# Minibinder design against bacterial dihydrofolate reductase

## Target and site

The target is a bacterial dihydrofolate reductase, the enzyme that reduces dihydrofolate to tetrahydrofolate. The binder is a helical miniprotein of 63 residues.

Target sequence: MFSIVVAFDRNRVIGLNNQLPWRLPADLAHVKKTTMGKVLIMGRKTFDSIGRPLPGRVNVVLTNDPSWSHEGVEVFHTKEEIMEFAEQTDKECVIFGGQALFEMFMPYVMKVYLTFIDEEFEGDTYFPPVNFQEGWEQVSSVKGPKDEKNPYDYYFQEYRRMTPIS

Starting binder sequence: QTIKEIARKEFGDNAQKAMYYVIFDFDLDDEDEKALNELAKDSDEEVVDALIEFLEDYLKRKQ

The predicted pose of the binder on its target:
């Protein structure tokens, strides 16, 4: 079963220059709890931005580079290889990004763990336009912690697809 | 400064990588997470130094 974990702003910005445009430790802590014990699937640029495989998860990287490898990482080169891998495990397979992976796997995704940041940031990468008001149910929305050093309103939301795509 | 040397080896001066390390590799409670939210946001080097100090304090409290 596929899911997405993603943070984006009012304009669906997810990145700028291969980094997050914001610094929200509470969001990273939320991601840690959401993905622990699961399969984490990402592109090579996303992996490079983290710098290392995240412990307690099965780390999967999709890349076109046939020579790329990293200790502690399962490497695949096609969507079909990842789909086959996902059929062989009972673990939830969480798409971590970036933009190309979100676009590639969206038809198969049943849950979205969204951190919605009610602000507009400069960005060069985006989450695909998904109408969460149609075909999706918001299961929860919990406001994240805010203080004078983090003046943004942001919400940890969970969406569930109402009509599965086969 | 053994902790500082180990941390620098893992993530250098990259604030984003450092934050992933601190949050994902350590068992942080609610007070630890609140402290991380209050870190200064200026330069990557200043944030990395603050995270290392946070780790040093965290490890002392766990002993």

The site combines a hydrophobic patch, which includes target P25, L28, V31, I50, L54 and F96, with a rim rich in positive residues, among them R23, K32, K33, R52 and R57. A target loop carrying D147, K149 and N150 lies to one side. The binder starts with its helix 2 against the patch, and helices 3 and 4 reach the rim.

All structures and binding effects here are predicted from modelled interfaces, and none is measured. Each round makes one replacement in the running best, which is initially the starting binder.

## Helix 2 at positions 16 and 24

In round 1, according to the structural model, F24L greatly decreases binding to the target. Binder F24 rests against target V31, K32, L54 and R57, where its ring can meet both hydrophobic side chains and the carbon stems of charged ones. With leucine there is no reliable pose from which to read new contacts. A smaller, nonaromatic side chain may leave this space underfilled. F24 stays.

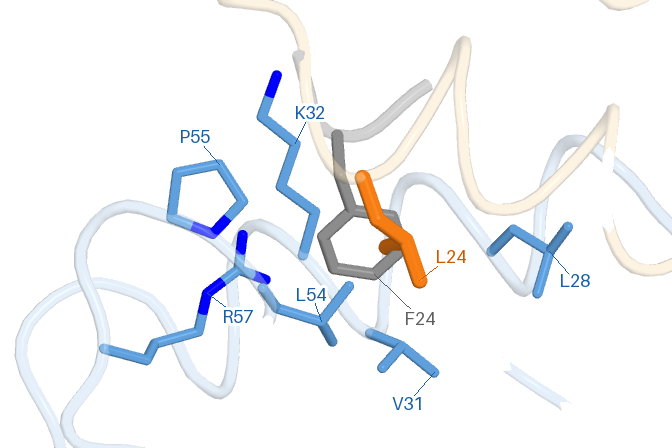
F24L with target L28, V31, K32, L54, P55 and R57, showing the old side chain in gray, the new one in orange and target residues in blue. In every panel, a dashed line is a polar contact in that particular model; the text follows the consensus of the predictions, so the two can differ.

Round 2 tries Q16R, and binding drops sharply, per the model. Binder Q16 lies against target Q19 and hydrogen bonds to the backbone of target L20. The arginine variant cannot be placed with confidence, so any explanation is tentative, but a long, positively charged side chain may fit poorly so close to the target backbone. Q16 stays.

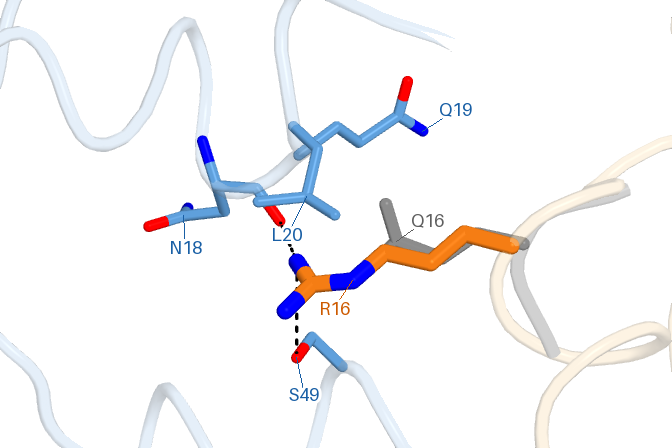
Q16R beside target N18, Q19, L20 and S49.

Where F24Y is made, in round 3, the binder's predicted affinity slips. Tyrosine keeps contact with target K32, L54 and R57, packs against target L28 and hydrogen bonds to the backbone of L28 and K32. It loses target V31, however, and binder D25 comes away from target P55. The hydroxyl seems to find partners at the cost of shifting the ring, and the replacement is dropped.

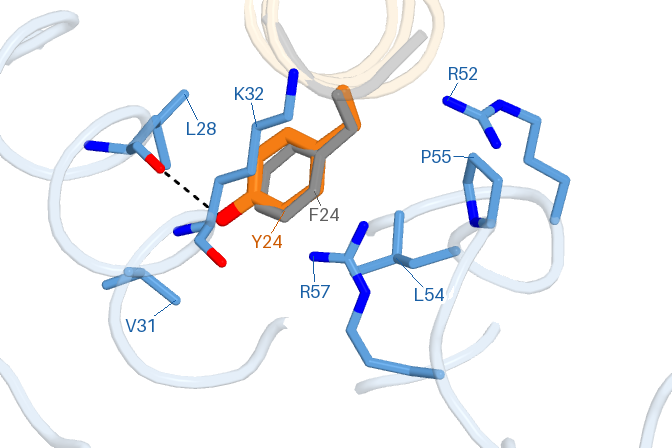
F24Y among target L28, V31, K32, R52, L54, P55 and R57.

The prediction for round 4 is that F24I in the binder greatly weakens binding. The ring's packing against target V31, K32, L54 and R57 gives way to a complex too uncertain to interpret. Isoleucine and leucine are both hydrophobic, so their shared result suggests that this position also depends on size and shape. F24 is kept.

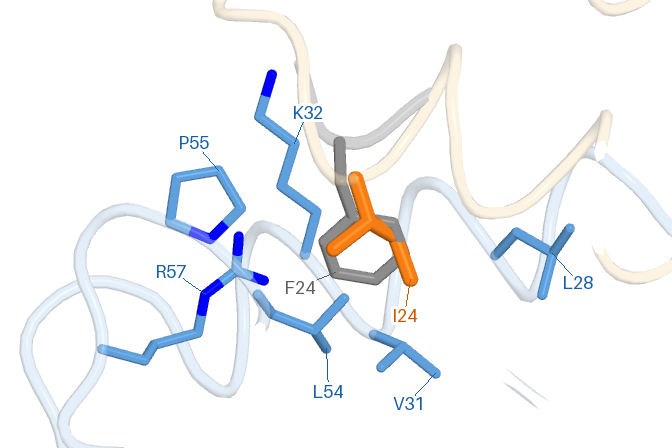
F24I with target L28, V31, K32, L54, P55 and R57.

Relative to the running best, Q16H in round 5 is predicted to bind about the same. Histidine trades glutamine's contact with target Q19 and its bond to the L20 backbone for packing on target L20 and S49 and a hydrogen bond to S49. Binder Y20 also reaches target L54. A medium-sized polar side chain apparently has more than one way to sit here, an option the longer arginine may lack. With no clear gain, Q16 remains.

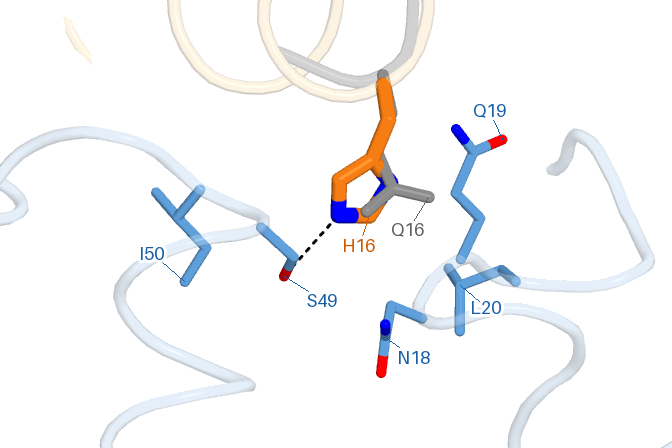
Q16H next to target N18, Q19, L20, S49 and I50.

## The loop at position 40 and helix 1

Round 6 evaluates A40H, and this binder is predicted to bind more strongly than the running best. Alanine, in the loop after helix 3, only grazes target R23. Histidine reaches a different part of the target, packing against K149 and N150 and hydrogen bonding to the K149 backbone. Its polar ring probably suits this loop because it offers both a flat surface and hydrogen bonding groups. A40H is carried forward.

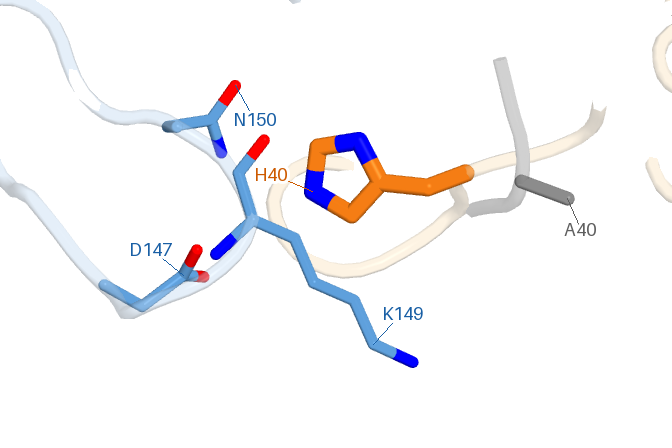
A40H beside target D147, K149 and N150.

In round 7, according to the structural model, A7I increases binding. Neither alanine nor isoleucine at this helix 1 position makes lasting contact with the target. Elsewhere, binder F11 now packs on target R52 and binder Q16 gains a hydrogen bond to the backbone of target S49, while binder H40 loses its packing on target N150. The effect looks indirect: the larger side chain may adjust how the binder's helices sit together. The running best becomes A7I/A40H.

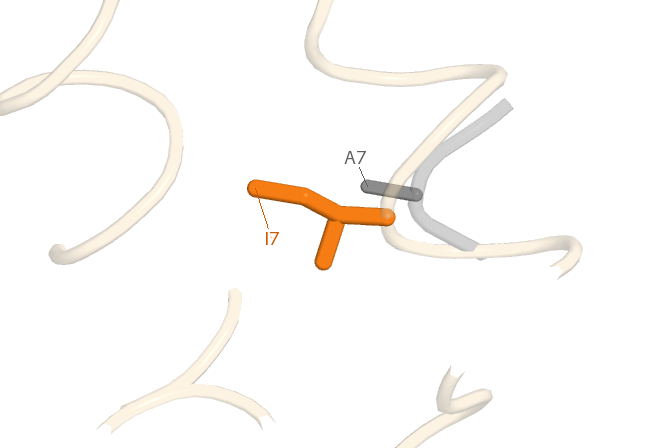
A7I, with no target residue near enough to be drawn.

Round 8 tries F11W, and binding drops, per the model. Binder F11 in helix 1 lies against target R52. Tryptophan keeps that contact and adds target G51, but binder Y21 loses its own packing on R52. Aromatic rings pair well with arginine, and the bulkier indole may disturb an arrangement in which F11 and Y21 share this one. F11 stays.

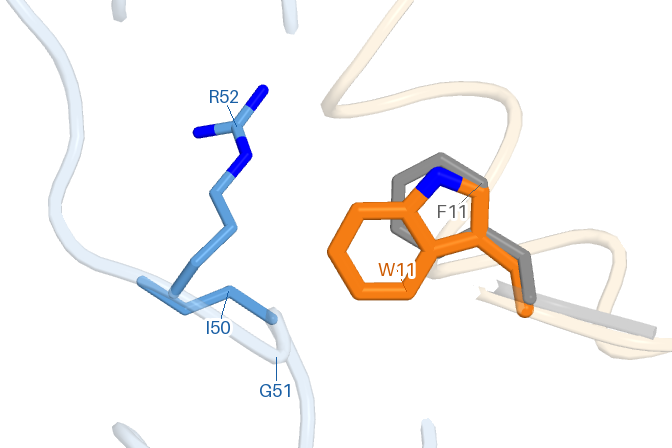
F11W near target I50, G51 and R52.

## Helix 2 and the loop that follows it

Where L28Q is made, in round 9, predicted affinity slips. Binder position 28 is in the loop after helix 2 and only brushes target K32 with either side chain. Binder D27 gains a salt bridge to K32, and binder H40 gains packing and a backbone hydrogen bond at target N150, while binder E33 loses contact with target A29. These changes do not readily explain the decline. Leucine may help hold the binder's loop in shape, and it is retained.

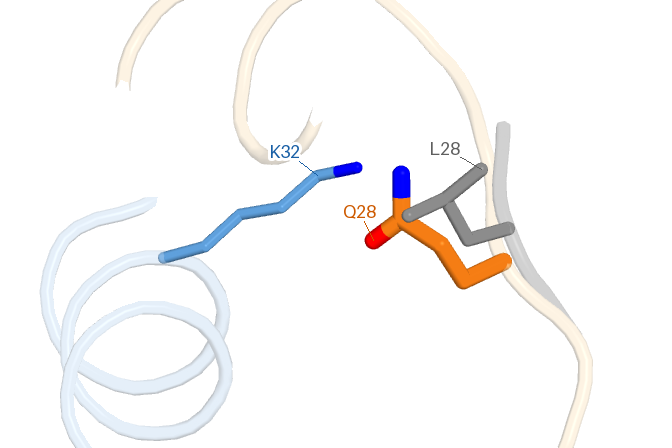
Binder L28Q near target K32.

The prediction for round 10 is that Y20F in the binder leaves binding about as it is. Both rings sit against target L28, I50 and F96, which suggests that hydrophobic packing matters here and the hydroxyl adds little. Around them, binder H40 regains target N150, while binder Y21 loses target R52 and binder F24 loses its contact with target L28. Y20 remains in the running best.

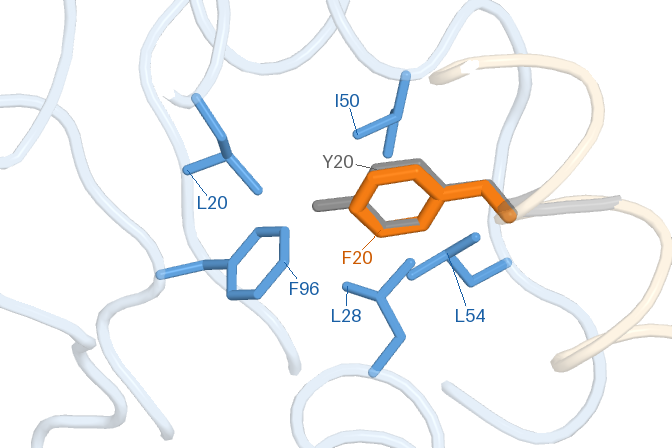
Y20F among target L20, L28, I50, L54 and F96.

Relative to the running best, K17A in round 11 is predicted to bind worse. Binder K17 lies along target S49, I50 and G51, which alanine can barely reach. Binder Q16 also loses its hydrogen bond to the S49 backbone. The lysine forms no salt bridge with the target, so its value probably lies in the long carbon stem that covers this stretch. K17 stays.

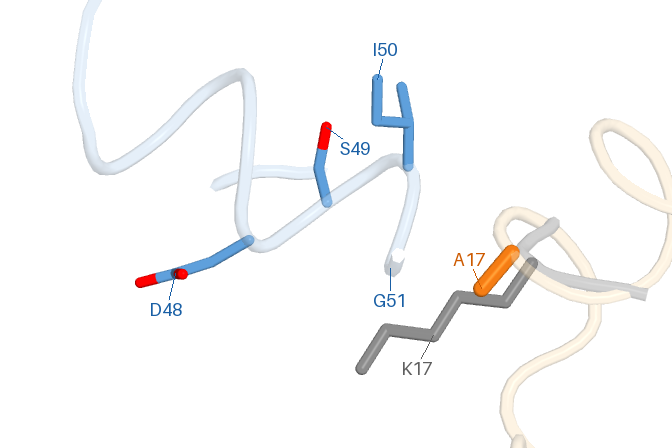
K17A alongside target D48, S49, I50 and G51.

Round 12 evaluates F24W, and this binder is predicted to bind far more weakly than the running best. Tryptophan keeps phenylalanine's contacts with target L28, V31, K32 and L54, extends to I50 and F96, and hydrogen bonds to the L28 backbone. It loses target R57, and binder Q16 loses both its packing on target Q19 and its bond to the S49 backbone. The larger ring may unseat helix 2. Taken with the leucine, isoleucine and tyrosine results, this points to a space closely matched to phenylalanine, which is kept.

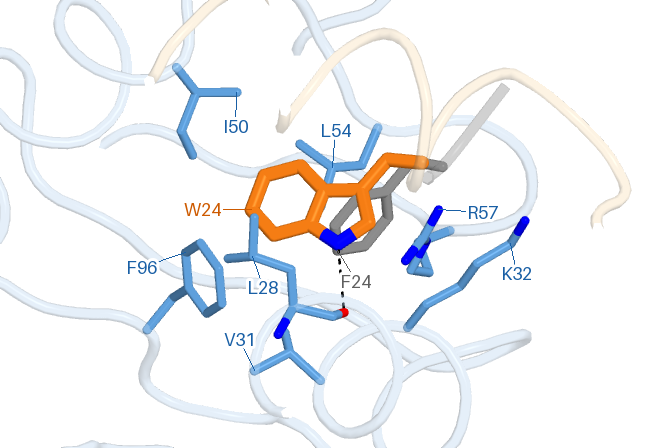
F24W among target L28, V31, K32, I50, L54, R57 and F96.

In round 13, according to the structural model, F26L greatly decreases binding. This binder loop residue hydrogen bonds to target K32 through its backbone, and leucine preserves the bond. Binder K41 gains a backbone hydrogen bond to target R23, and binder N37 stops packing on target A26. Such modest changes do not account for so large a loss. The ring may support the binder's own fold, and F26 stays.

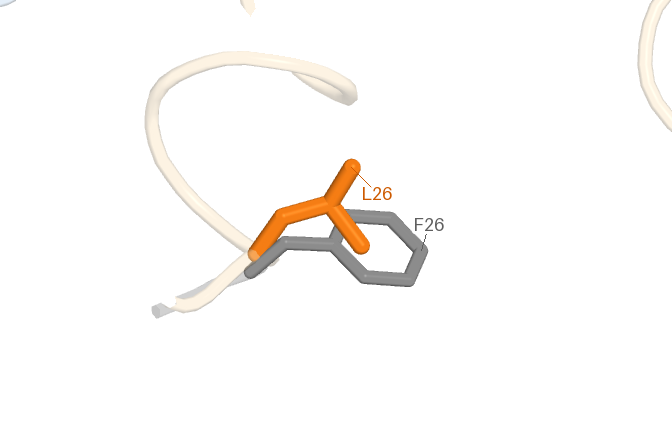
F26L, with no target residue within drawing range.

Round 14 tries A15L, and binding drops steeply, per the model. Binder A15 in helix 2 has no consistent contact with the target. Leucine packs against target R23, and binder Q16 gains a hydrogen bond to target S49, so the contacts leave the result unexplained. One possibility is that the extra bulk strains the binder's own packing. A15 is retained.

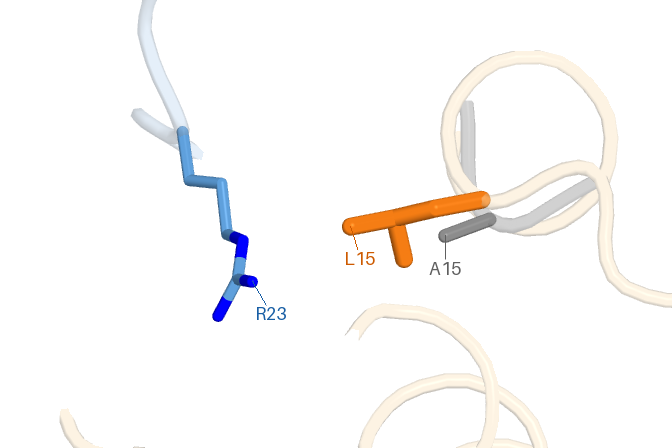
A15L next to target R23.

Where I23L is made, in round 15, predicted affinity slips. Binder I23 in helix 2 fits against target P25, L28 and A29. Leucine keeps L28 and the hydrogen bond from its own backbone to target K32, but loses P25 and A29. The two side chains are the same size, so isoleucine's branch close to the backbone is likely what suits this surface. I23 stays.

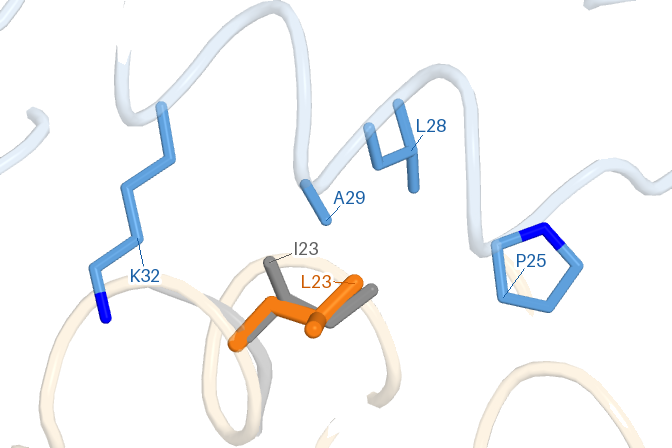
I23L against target P25, L28, A29 and K32.

## Helix 3 at position 36

The prediction for round 16 is that L36T in the binder weakens binding. Binder L36 packs against the ring of target P25, whereas threonine scarcely reaches it. A shorter, more polar side chain probably leaves this hydrophobic surface poorly covered, and threonine is also less favorable in a helix. The replacement is dropped.

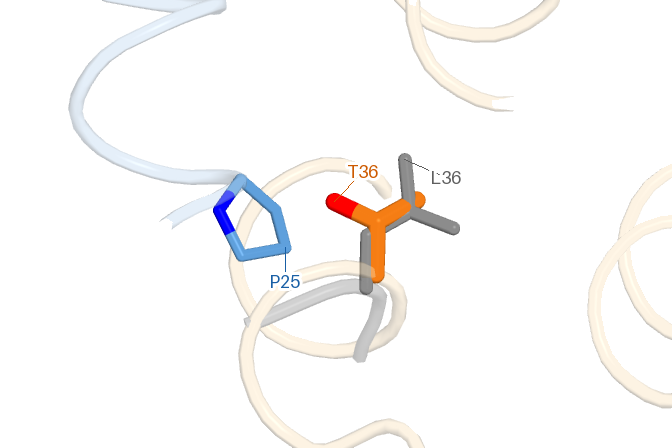
L36T beside target P25.

Relative to the running best, L36E in round 17 is predicted to bind much worse. Glutamate gives up leucine's packing and makes only glancing contact with target P25 and K149. Binder E33 loses its packing on target A29 and its salt bridge with K33, and binder N37 loses its hydrogen bond to the backbone of target A26. Binder M19 does gain contact with target R23. As with threonine, the loss of hydrophobic cover is a likely cause, and the charge may also push helix 3 out of place. L36 stays.

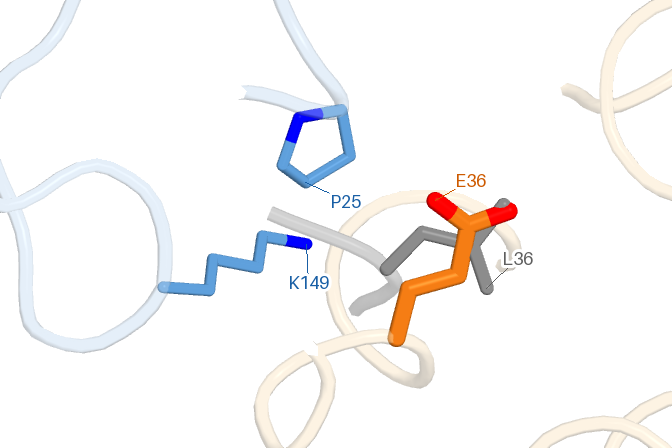
L36E with target P25 and K149.

## The resulting complex

The best design overall is A7I/A40H. It is predicted to bind far better than the starting binder, and its interface is modelled with confidence. In this complex, binder H40 packs on target K149 and hydrogen bonds to D147, so its exact bonding partner in that loop varies between models.

Final binder sequence: QTIKEIIRKEFGDNAQKAMYYVIFDFDLDDEDEKALNELHKDSDEEVVDALIEFLEDYLKRKQ

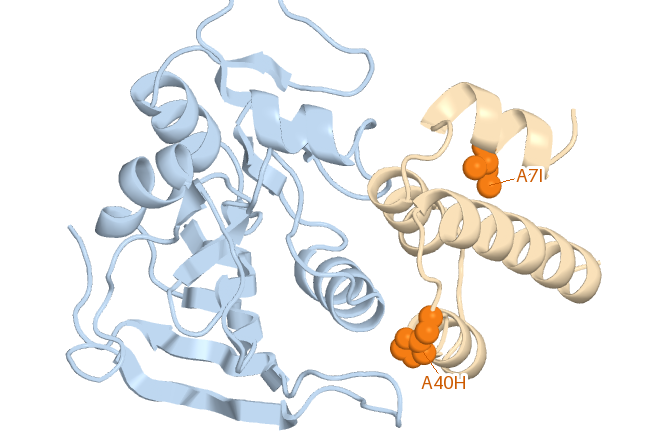
The whole final complex, with the target in pale blue, the binder in pale orange and the side chains changed by A7I/A40H as orange spheres.

## What this target wants from a binder

The predictions favor a closely fitted hydrophobic face on binder helix 2. It needs phenylalanine at 24, against target L28, V31, K32, L54 and R57, and isoleucine at 23, against target P25, L28 and A29. Either tyrosine or phenylalanine serves at 20, over target L28, I50 and F96. From helix 3, leucine at 36 adds cover for target P25.

At the edges, the models favor glutamine or histidine at binder 16, the long lysine side chain at 17, phenylalanine at 11 against target R52, and histidine at 40 against the K149 loop. Binder D25, E33 and D44 form salt bridges with target R52, K33 and R23, respectively, although no round tests them. Positions with little or no side-chain contact also count, with isoleucine preferred at binder 7, alanine at 15, phenylalanine at 26 and leucine at 28.

The predictions argue against aliphatic or larger aromatic replacements at 24, arginine at 16, tryptophan at 11, alanine at 17, leucine at 15, 23 or 26, and polar or charged residues at 36. An added contact is not enough reason to keep a replacement, since several variants gain packing or hydrogen bonds and are still predicted to bind worse.